The starting design is a nanobody, modelled against the single-stranded DNA-binding protein of Pseudomonadota, a protein that coats exposed single-stranded DNA. Residues are numbered sequentially along each chain shown, not by an antibody scheme.

Target sequence: MALTSLIQVLKVNEKRSGSKDGRAWEMQDAECVLLNDDGEMEQVGVLQLPKALMGDAAPVPGIYMGAFALQAGMRDRRINAILTALTPYTRGKAGPAAGASAAPKV
Starting nanobody: EVKLVESGGGLVQPGGSLRLSCAASGSISRFIVIGWYRQTPGKQRDLVADIYRGGGILYGDSVKGRFTISRDNTKNTVYLQMNSLKPEDTAVYYCYGAIRYEGNYWGQGTQVTVSS

Structure prediction before any mutation:
């Protein structure tokens, strides 16, 4: 099941990584604002980025449509909303006039 | 077409003040959020202050209590009053805004340098 919400990314936190029992792991969070449909600020929070959005693929600050999946926690079996994608909020864009039409990075 | 143009940057001594302005082409009431971010070389842009359509205001932790964001709808302008400036505030300051279903908009940036 997919749920969507307006998400403002404020900042992407430092990616953390390591190895346990020969298995690599990595995590990266983003500081975000949850917005209602009127664009009003509801809550500030932290979202774990899916692997596809970590590192060099991490989002720049801005408003996105966030897609979420419901998932049960392995330890506590609590059902949580997990971020699966950020869709650019770009129908009528006029992005930064930075030199170049910005390096295109999915 | 939406454009955001910053002004008011410059060189100032520690403890000083500056006021940044961001002029929008068109009505600023169309923005669901409008505000300021700053960037130092090699780092990502960080939130300085945002003001939301509903009137909510969000400040970055390092500027809270020293900076004040405001808007003037009749002039289509957003202001950032920066007081008690510190060397750590040295950065390029970008105006930012978002319009529902149209996307995110960024200005060209204005340099603020705090140095003794």
């Amino acid at each position: 099941m997919a749920l969507t919400s307006l998400i403002q990314v404020l900042k992407v936190n430092e990616k953390r990584s390591g190895s346990k029992d020969g298995r690599a792991w990595e995590m990266q969070d983003a500081e975000c604002v949850l917005l209602n449909d009127d664009g009003e600020m509801e809550q500030v929070g932290v979202l774990q980025l899916p692997k596809a959005l970590m590192g060099d693929a991490a989002p720049v600050p801005g408003i996105y449509m966030g897609a979420f999946a419901l998932q049960a926690g392995m330890r506590d079996r609590r059902i949580n909303a997990i971020l699966t994608a950020l869709t650019p909020y770009t129908r009528g864009k006029a992005g930064p006039a930075a030199g170049a039409s910005a390096a295109p990075k999915v | 077409e939406v454009k955001l143009v910053e002004s008011g940057g410059g060189l100032v001594q520690p403890g000083g003040s500056l006021r940044l302005s961001c002029a929008a082409s068109g009505s600023i009431s169309r923005f669901i959020v409008i505000g300021w971010y700053r960037q130092t070389p090699g780092k990502q842009r960080d939130l300085v202050a945002d003001i939301y359509r509903g009137g909510g205001i969000l400040y970055g932790d390092s500027v809270k209590g020293r900076f004040t964001i405001s808007r003037d709808n009749t002039k289509n302008t957003v202001y950032l009053q920066m007081n008690s400036l510190k060397p750590e505030d040295t950065a390029v300051y970008y105006c930012y805004g978002a319009i529902r279903y149209e996307g995110n908009y960024w200005g060209q940036g204005t340099q603020v340098t705090v140095s003794s």

The nanobody sits across target strands and neighbouring loops. From CDR2, Y52 hydrogen-bonds to target Q8 and packs against Q8, L35 and M41, D50 also bonds to Q8, and L58 rests on L10 and V44. From CDR3, Y96 and N104 meet target G62 and I63, R100 bonds to the backbone of D37, and Y101 packs near Y89. CDR1 adds I32 and V33 against I63, while framework residues Y37, Q44, L47 and W106 touch Q8, L10, K11, V12 and P61.

Structures and outcomes alike are computed, not measured: each edit's effect is read from how a structure prediction model scores the interface. Whether any of these designs really binds is unknown. The starting design is the first reference, and each variant is compared with the reference of its moment.

## Variant 1: R100L/N104I

What happens when two polar CDR3 side chains, R100 and N104, both become greasy?

The variant is far inferior by the score, and the reference stays as it is. In the reference, R100 bonds to the backbone of target D37, while N104 packs on G62 and I63 and bonds to the backbone of I63. The model finds no dependable placement for the variant, so its new contacts cannot be read. Leucine and isoleucine side chains cannot hydrogen-bond, which probably matters, but the pair does not show which edit does the harm.

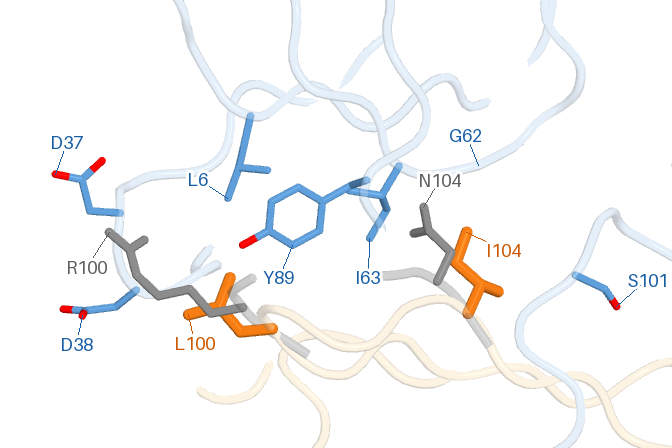
Close-up of R100L/N104I, with the old side chains in gray, the new ones in orange and target residues, including D37, G62, I63 and Y89, in blue. Here and below, any dashes link polar atoms that lie close in one sampled model; some don't hold up in repeat predictions, and the text doesn't count them.

## Variant 2: F31Y

F31 lies in CDR1. Does giving its ring a hydroxyl group change anything?

By the score, the modelled interaction is essentially unchanged, and the reference is kept. Neither F31 nor Y31 makes a steady contact with the target. That fits a neutral result: the edit adds a polar group to a side chain that is not visibly part of the interface.

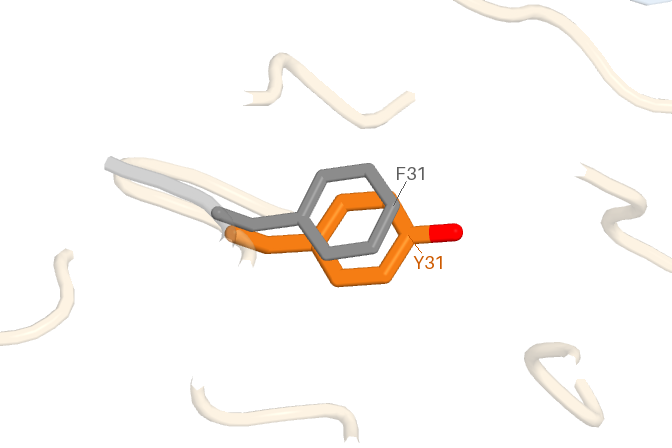
Close-up of F31Y, with no target residue close enough to be drawn.

## Variant 3: L58D

L58 is a greasy residue in CDR2. Can a negatively charged aspartate take its place?

Binding is predicted to diminish sharply, so L58 stays in the reference. The leucine packs on target L10 and V44, two greasy side chains. With aspartate the complex is no longer placed with confidence. The likely reason is that a charged group is a poor partner for that greasy patch.

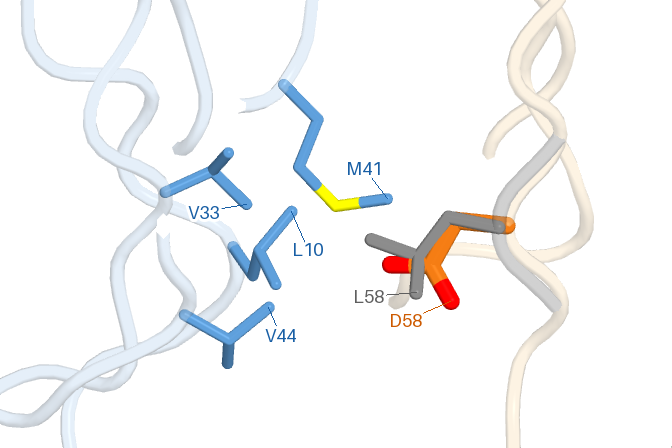
Close-up of L58D beside target residues L10, V33, M41 and V44.

## Variant 4: Y52P

Y52 is a large aromatic residue in CDR2. What if it becomes the smaller proline?

The modelled interaction gets much weaker, and the reference does not change. Y52 does two jobs: it hydrogen-bonds to target Q8 and packs on Q8, L35 and M41. The variant yields no trustworthy pose. Proline has neither an aromatic ring nor a hydroxyl, so it plausibly can do neither job.

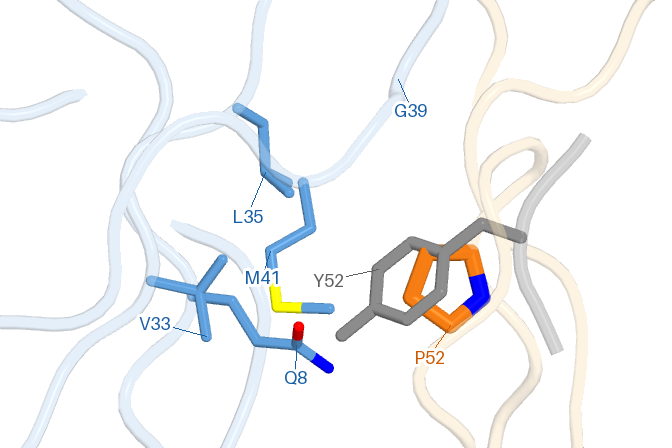
Close-up of Y52P near target residues Q8, V33, L35, G39 and M41.

## Variant 5: Y52N

Asparagine is polar and can hydrogen-bond. Is that enough at position 52?

No: this variant is also far inferior by the score, and Y52 remains. The reference contacts are the same as before, the bond to target Q8 and the packing on Q8, L35 and M41. The model again cannot settle the complex. Since asparagine keeps polarity but loses the ring, the inference is that hydrogen-bonding ability alone does not replace tyrosine here.

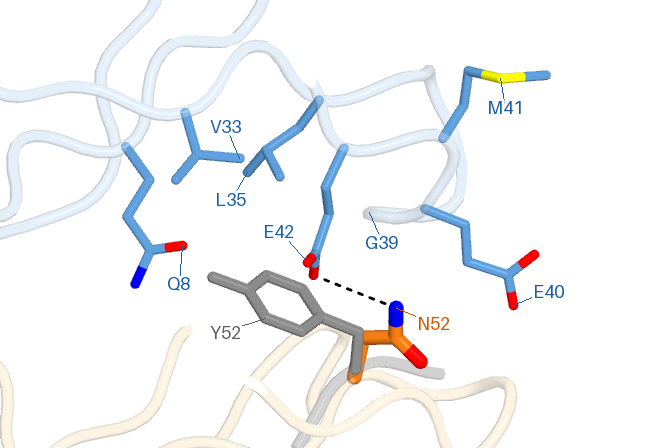
Close-up of Y52N near target residues including Q8, L35, M41 and E42.

## Variant 6: D50L/N104M

Here a CDR2 aspartate becomes leucine and a CDR3 asparagine becomes methionine. How does the pair fare?

It is predicted to diminish binding by a large margin, and neither edit is carried forward. D50 bonds to target Q8; N104 packs on G62 and I63 and bonds to the backbone of I63. No reliable arrangement emerges for the variant. Both replacements are greasy side chains that cannot form such hydrogen bonds, a probable cause, though the two effects cannot be separated.

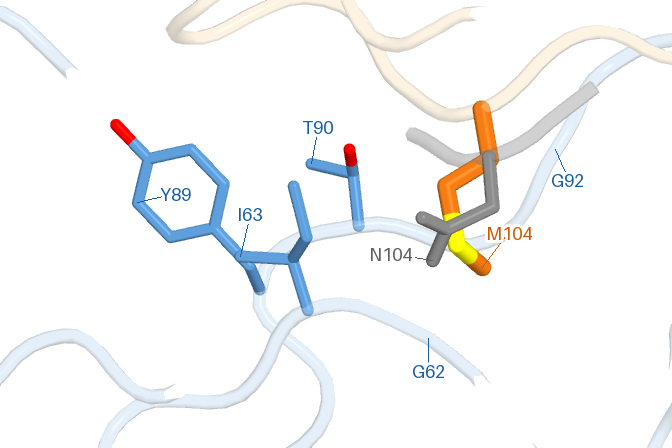
Close-up of the N104M edit, with target residues G62, I63, Y89, T90 and G92.

## Variant 7: G56S/R100L

G56 in CDR2 gains a small hydroxyl-bearing side chain, while R100 in CDR3 swaps its charge for a greasy leucine. Is the combination a gain or a loss?

The modelled interaction gets stronger, and both edits enter the reference. R100 gives up its bond to the backbone of target D37, and L100 packs on Y89 instead. S56 comes only lightly near M41, where G56 has no steady contact. Greasy packing against an aromatic ring may repay the lost bond, but the credit cannot be divided between the edits. The result also hints that R100L is not the main problem in variant 1, although G56S is absent there.

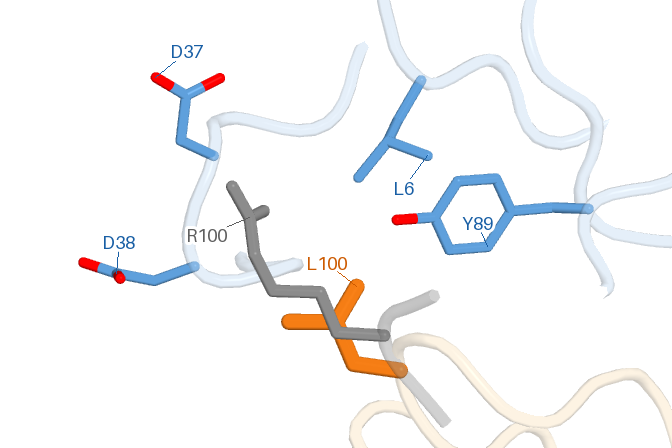
Close-up of the R100L edit near target residues L6, D37, D38 and Y89.

## Variant 8: Y96S/N104S

Two CDR3 residues, Y96 and N104, both shrink to serine. Can small polar groups hold this part of the interface?

The variant is plainly inferior by the score, so Y96 and N104 stay. Y96 loses its packing on target G62. S104 leaves G62 and I63 and instead bonds to the backbone of Y89, through both its side chain and its own backbone. The whole pose shifts: I32 leaves I63, and Q44 trades K11 and V12 for P61, which R45 now also meets. Loss of side-chain bulk is a reasonable explanation, but the shares of the two edits remain unknown.

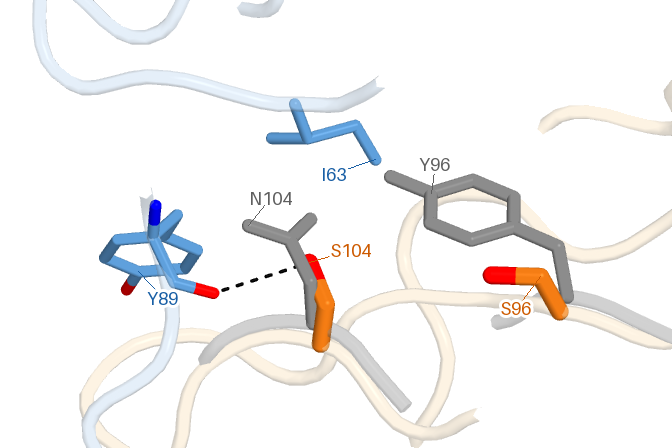
Close-up of Y96S/N104S, with the old binder laid onto the new pose and target residues I63 and Y89 drawn.

## Variant 9: D50N

Asparagine has nearly the same size as aspartate but no charge. Does position 50 notice?

It does: binding is predicted to diminish, and D50 is retained. The aspartate bonds to target Q8, whereas N50 only grazes Q8 and L10. Nearby, L58 loses its packing on L10. Because size hardly changes, the negative charge seems to be what suits this spot.

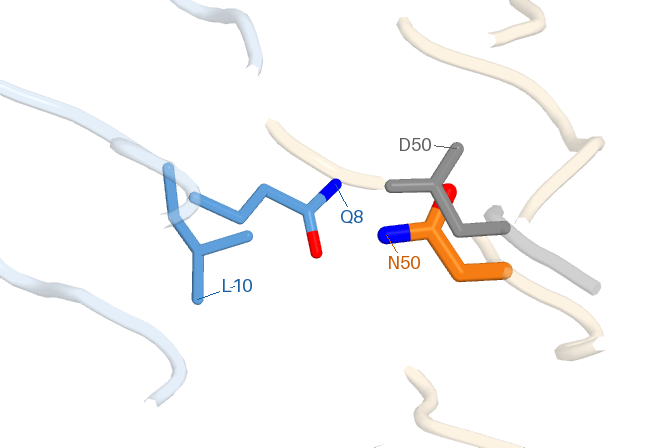
Close-up of D50N beside target residues Q8 and L10.

## Variant 10: N104Q

Glutamine carries the same amide group as asparagine on a longer side chain. Is that a safe exchange at position 104?

The modelled interaction gets much weaker, and N104 is kept. N104 packs on target G62 and I63 and bonds to the backbone of I63; with glutamine, the model offers no confident placement. This is a single edit, so the loss belongs to position 104. As the chemical group is unchanged, the extra length is the likely fault.

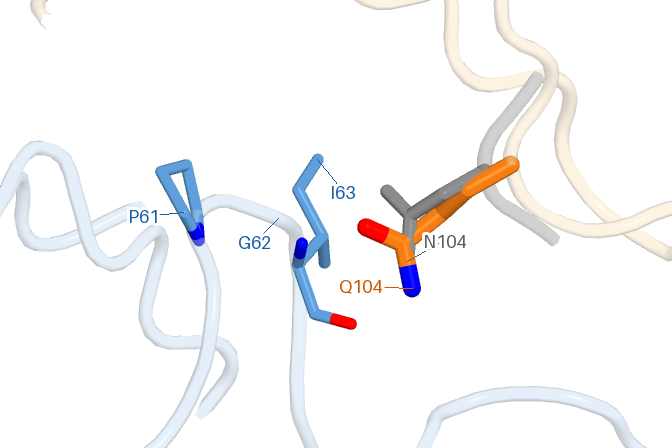
Close-up of N104Q, with the variant laid onto the earlier design's pose and target residues P61, G62 and I63 drawn.

## Variant 11: Y52I

What if position 52 keeps a greasy character but gives up both ring and hydroxyl?

By the score this variant is far inferior, and the reference stands. There, Y52 bonds to target Q8 and packs on L35 and M41. Isoleucine leaves the complex without a dependable pose. Greasiness alone therefore appears insufficient, just as polarity alone is with asparagine.

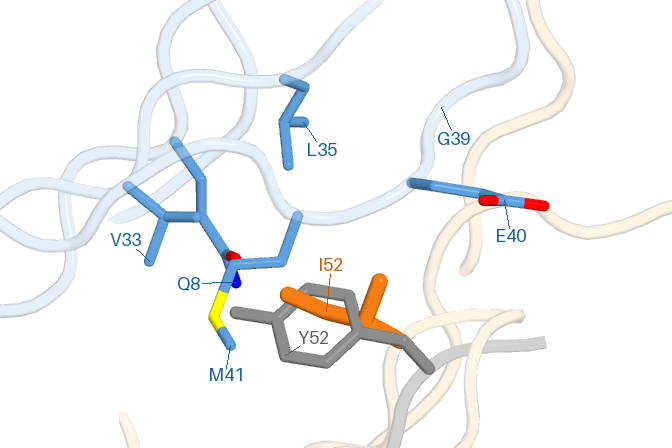
Close-up of Y52I near target residues including Q8, L35 and M41.

## Variant 12: F31Y

This CDR1 edit returns, now on a reference that carries G56S and R100L. Does the new background matter?

This time the edit is predicted to boost binding, and Y31 joins the reference. The contacts do not explain why: position 31 still has no steady contact with the target, and the only listed change is that Y52 loses its packing on L35. The same edit is neutral on the starting design, so its benefit may depend on context and deserves caution.

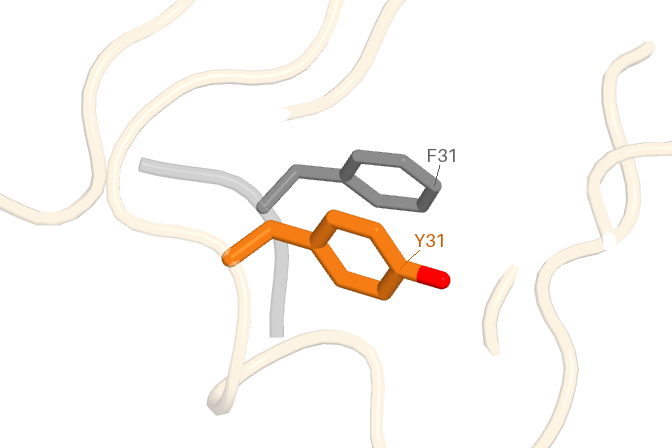
Close-up of F31Y in the newer background, again with no target residue close enough to be drawn.

## Variant 13: Y52I/Y101G

Y52I is now paired with Y101G, which strips a CDR3 residue of its side chain. What does the pair do?

Predicted binding falls heavily, and both tyrosines stay. Y52 bonds to target Q8 and packs on M41, while Y101 packs on Y89. The variant's pose cannot be trusted. Y52I alone brings a similarly large loss in variant 11, so it may suffice to explain this one; what Y101G adds cannot be told.

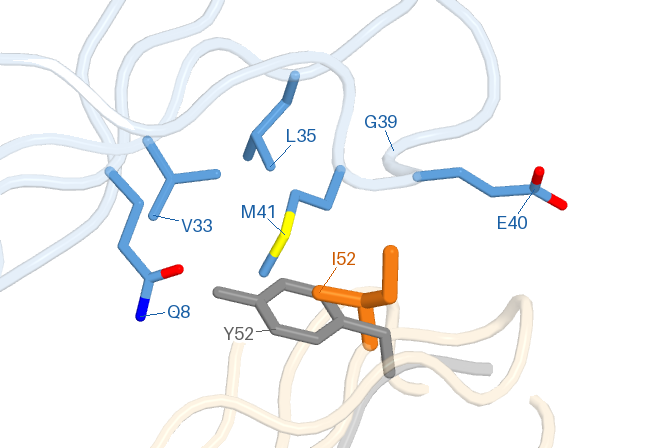
Close-up of the Y52I edit near target residues including Q8, L35 and M41.

## Variant 14: D50Y/L58T

In CDR2, D50 becomes a bulky aromatic and L58 a smaller, more polar threonine. Can the loop absorb both?

The variant proves far inferior by the score, and the reference is unchanged. D50 bonds to target Q8, and L58 packs on L10 and V44. The model gives no convincing pose once both are replaced. Losing the charge at 50 and greasy bulk at 58 would each be expected to hurt, but their separate weights are unknown.

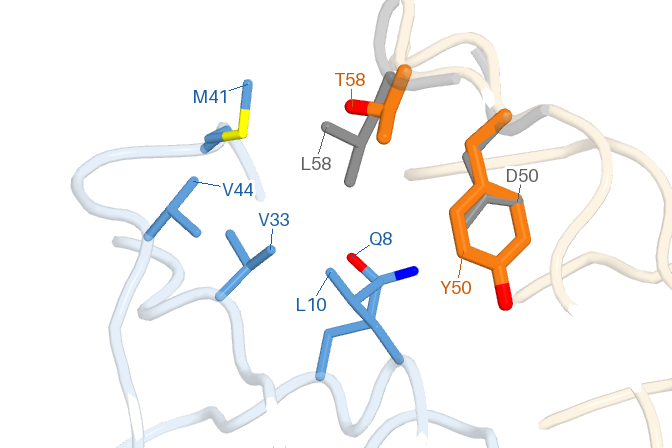
Close-up of D50Y/L58T near target residues Q8, L10, V33, M41 and V44.

## Variant 15: R53L

R53 is a positively charged CDR2 residue. Would a greasy leucine serve better?

It serves worse: the modelled interaction weakens, and R53 remains. The arginine sits only lightly against target D38 and E40, and L53 keeps just a faint touch on E40. Both target residues are acidic, so losing a positive charge beside them is a plausible reason.

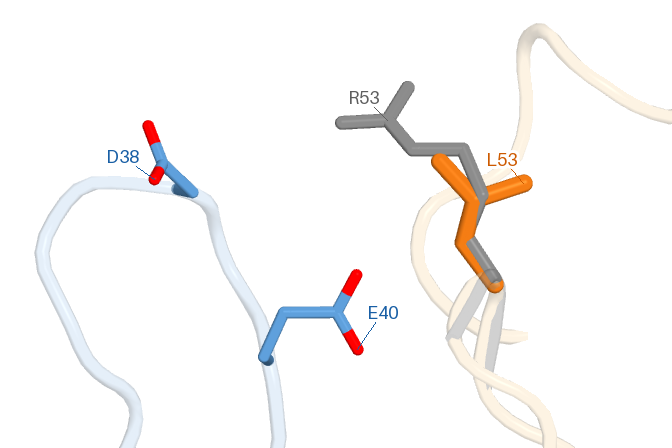
Close-up of R53L near target residues D38 and E40.

## Variant 16: G54S

G54, also in CDR2, has no side chain. What does adding serine's small hydroxyl group do?

The variant is superior by the score, and S54 enters the reference. G54 bonds to target E40 through its backbone; S54 does so through its side chain. Elsewhere Y37 gains packing on L10, R45 on P61 and D46 on K11, while Q44 loses its bond to the backbone of V12. A small polar group facing an acidic residue probably helps, alongside these wider adjustments.

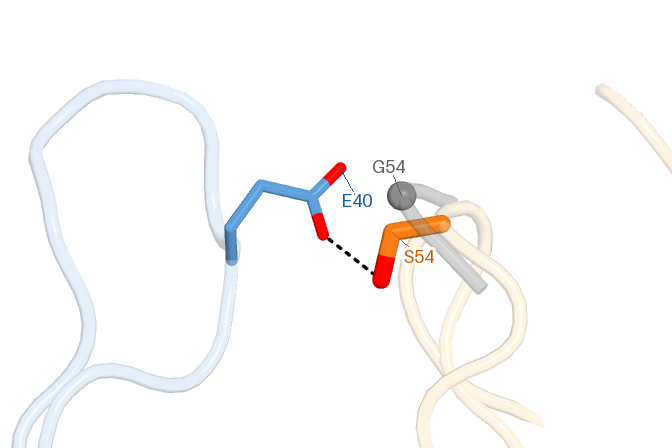
Close-up of G54S beside target residue E40.

## Variant 17: Y52L

Leucine is greasy and more flexible than isoleucine. Does it succeed at position 52?

It does not; binding is predicted to drop by a large amount, and Y52 is kept. The tyrosine bonds to target Q8 and packs on M41, but with leucine no pose is credible. Leucine could still offer greasy contact, so the missing ring and hydroxyl again look important.

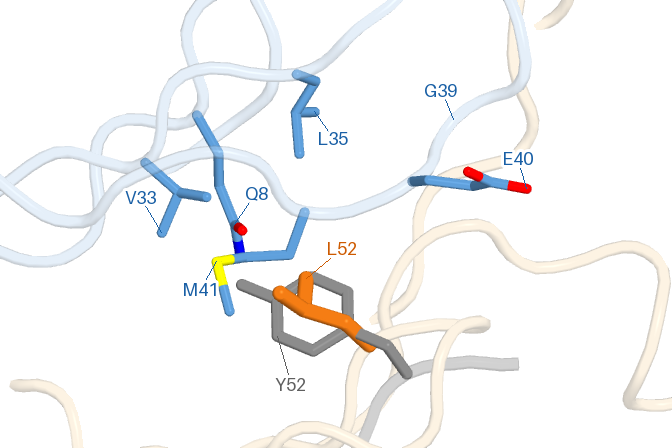
Close-up of Y52L near target residues including Q8, L35 and M41.

## Variant 18: L100Y/G103V

Two CDR3 residues grow: L100 becomes an aromatic tyrosine and G103 a branched valine. Is there room for them?

The modelled interaction becomes much weaker, so L100 and G103 stay. L100 now packs on target D38, and G103 bonds to Y89 through its backbone. The variant has no dependable pose. Added bulk is a likely difficulty, but the pair does not reveal which residue causes it.

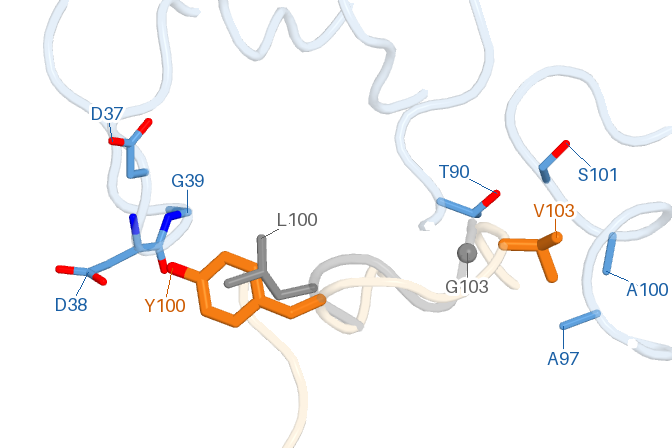
Close-up of L100Y/G103V, with the variant laid onto the earlier design's pose and target residues including D37, D38 and T90 drawn.

## The design that emerges

The best design is the reference set by variant 16. It carries F31Y, G54S, G56S and R100L, and its modelled interaction is far stronger than that of the starting design.

Final nanobody: EVKLVESGGGLVQPGGSLRLSCAASGSISRYIVIGWYRQTPGKQRDLVADIYRSGSILYGDSVKGRFTISRDNTKNTVYLQMNSLKPEDTAVYYCYGAILYEGNYWGQGTQVTVSS

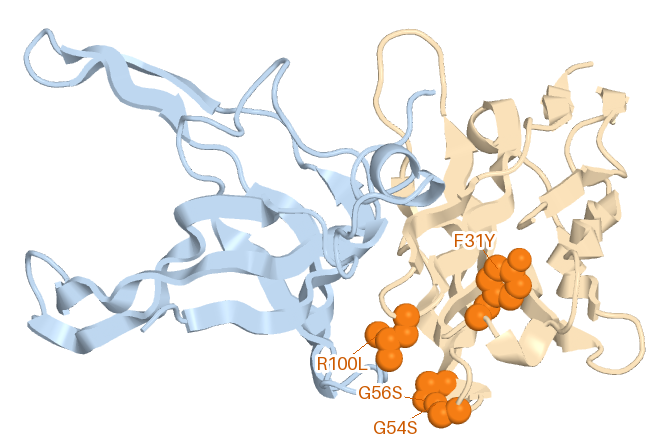
The whole final complex, with the target in pale blue, the binder in pale orange and the side chains that differ from the start as orange spheres.

## What this target wants from a binder

The predictions favor a tyrosine at binder position 52, placed to bond with target Q8 and pack on M41. Proline, asparagine, isoleucine and leucine all fail there by a wide margin, so neither polarity nor greasiness alone seems enough. Beside it, they favor aspartate at 50: even the close match asparagine is worse. Position 58 appears to want a greasy side chain against L10, M41 and V44. Aspartate alone is strongly unfavorable; threonine is tested only together with D50Y.

At position 104, the predictions favor asparagine, compact and polar, against G62 and I63. Glutamine alone is far worse, while isoleucine, methionine and serine also lose, though always with a second edit. Keeping Y96 is prudent, since its only test is paired with N104S.

Near the acidic loop, they favor R53 over leucine and a small serine at 54 facing E40. Leucine at 100 is acceptable and possibly helpful, but its gain arrives with G56S. Bulk at 100 and 103 together is best avoided. Y31 is a modest lesson: it helps in one background, does nothing in another, and never visibly touches the target.

Finally, I32, Y37, L47, A98 and W106 supply contacts to G39, I63, Q8, L10 and P61 in the final model. No edit tests them, so their importance is only suggested by where they sit.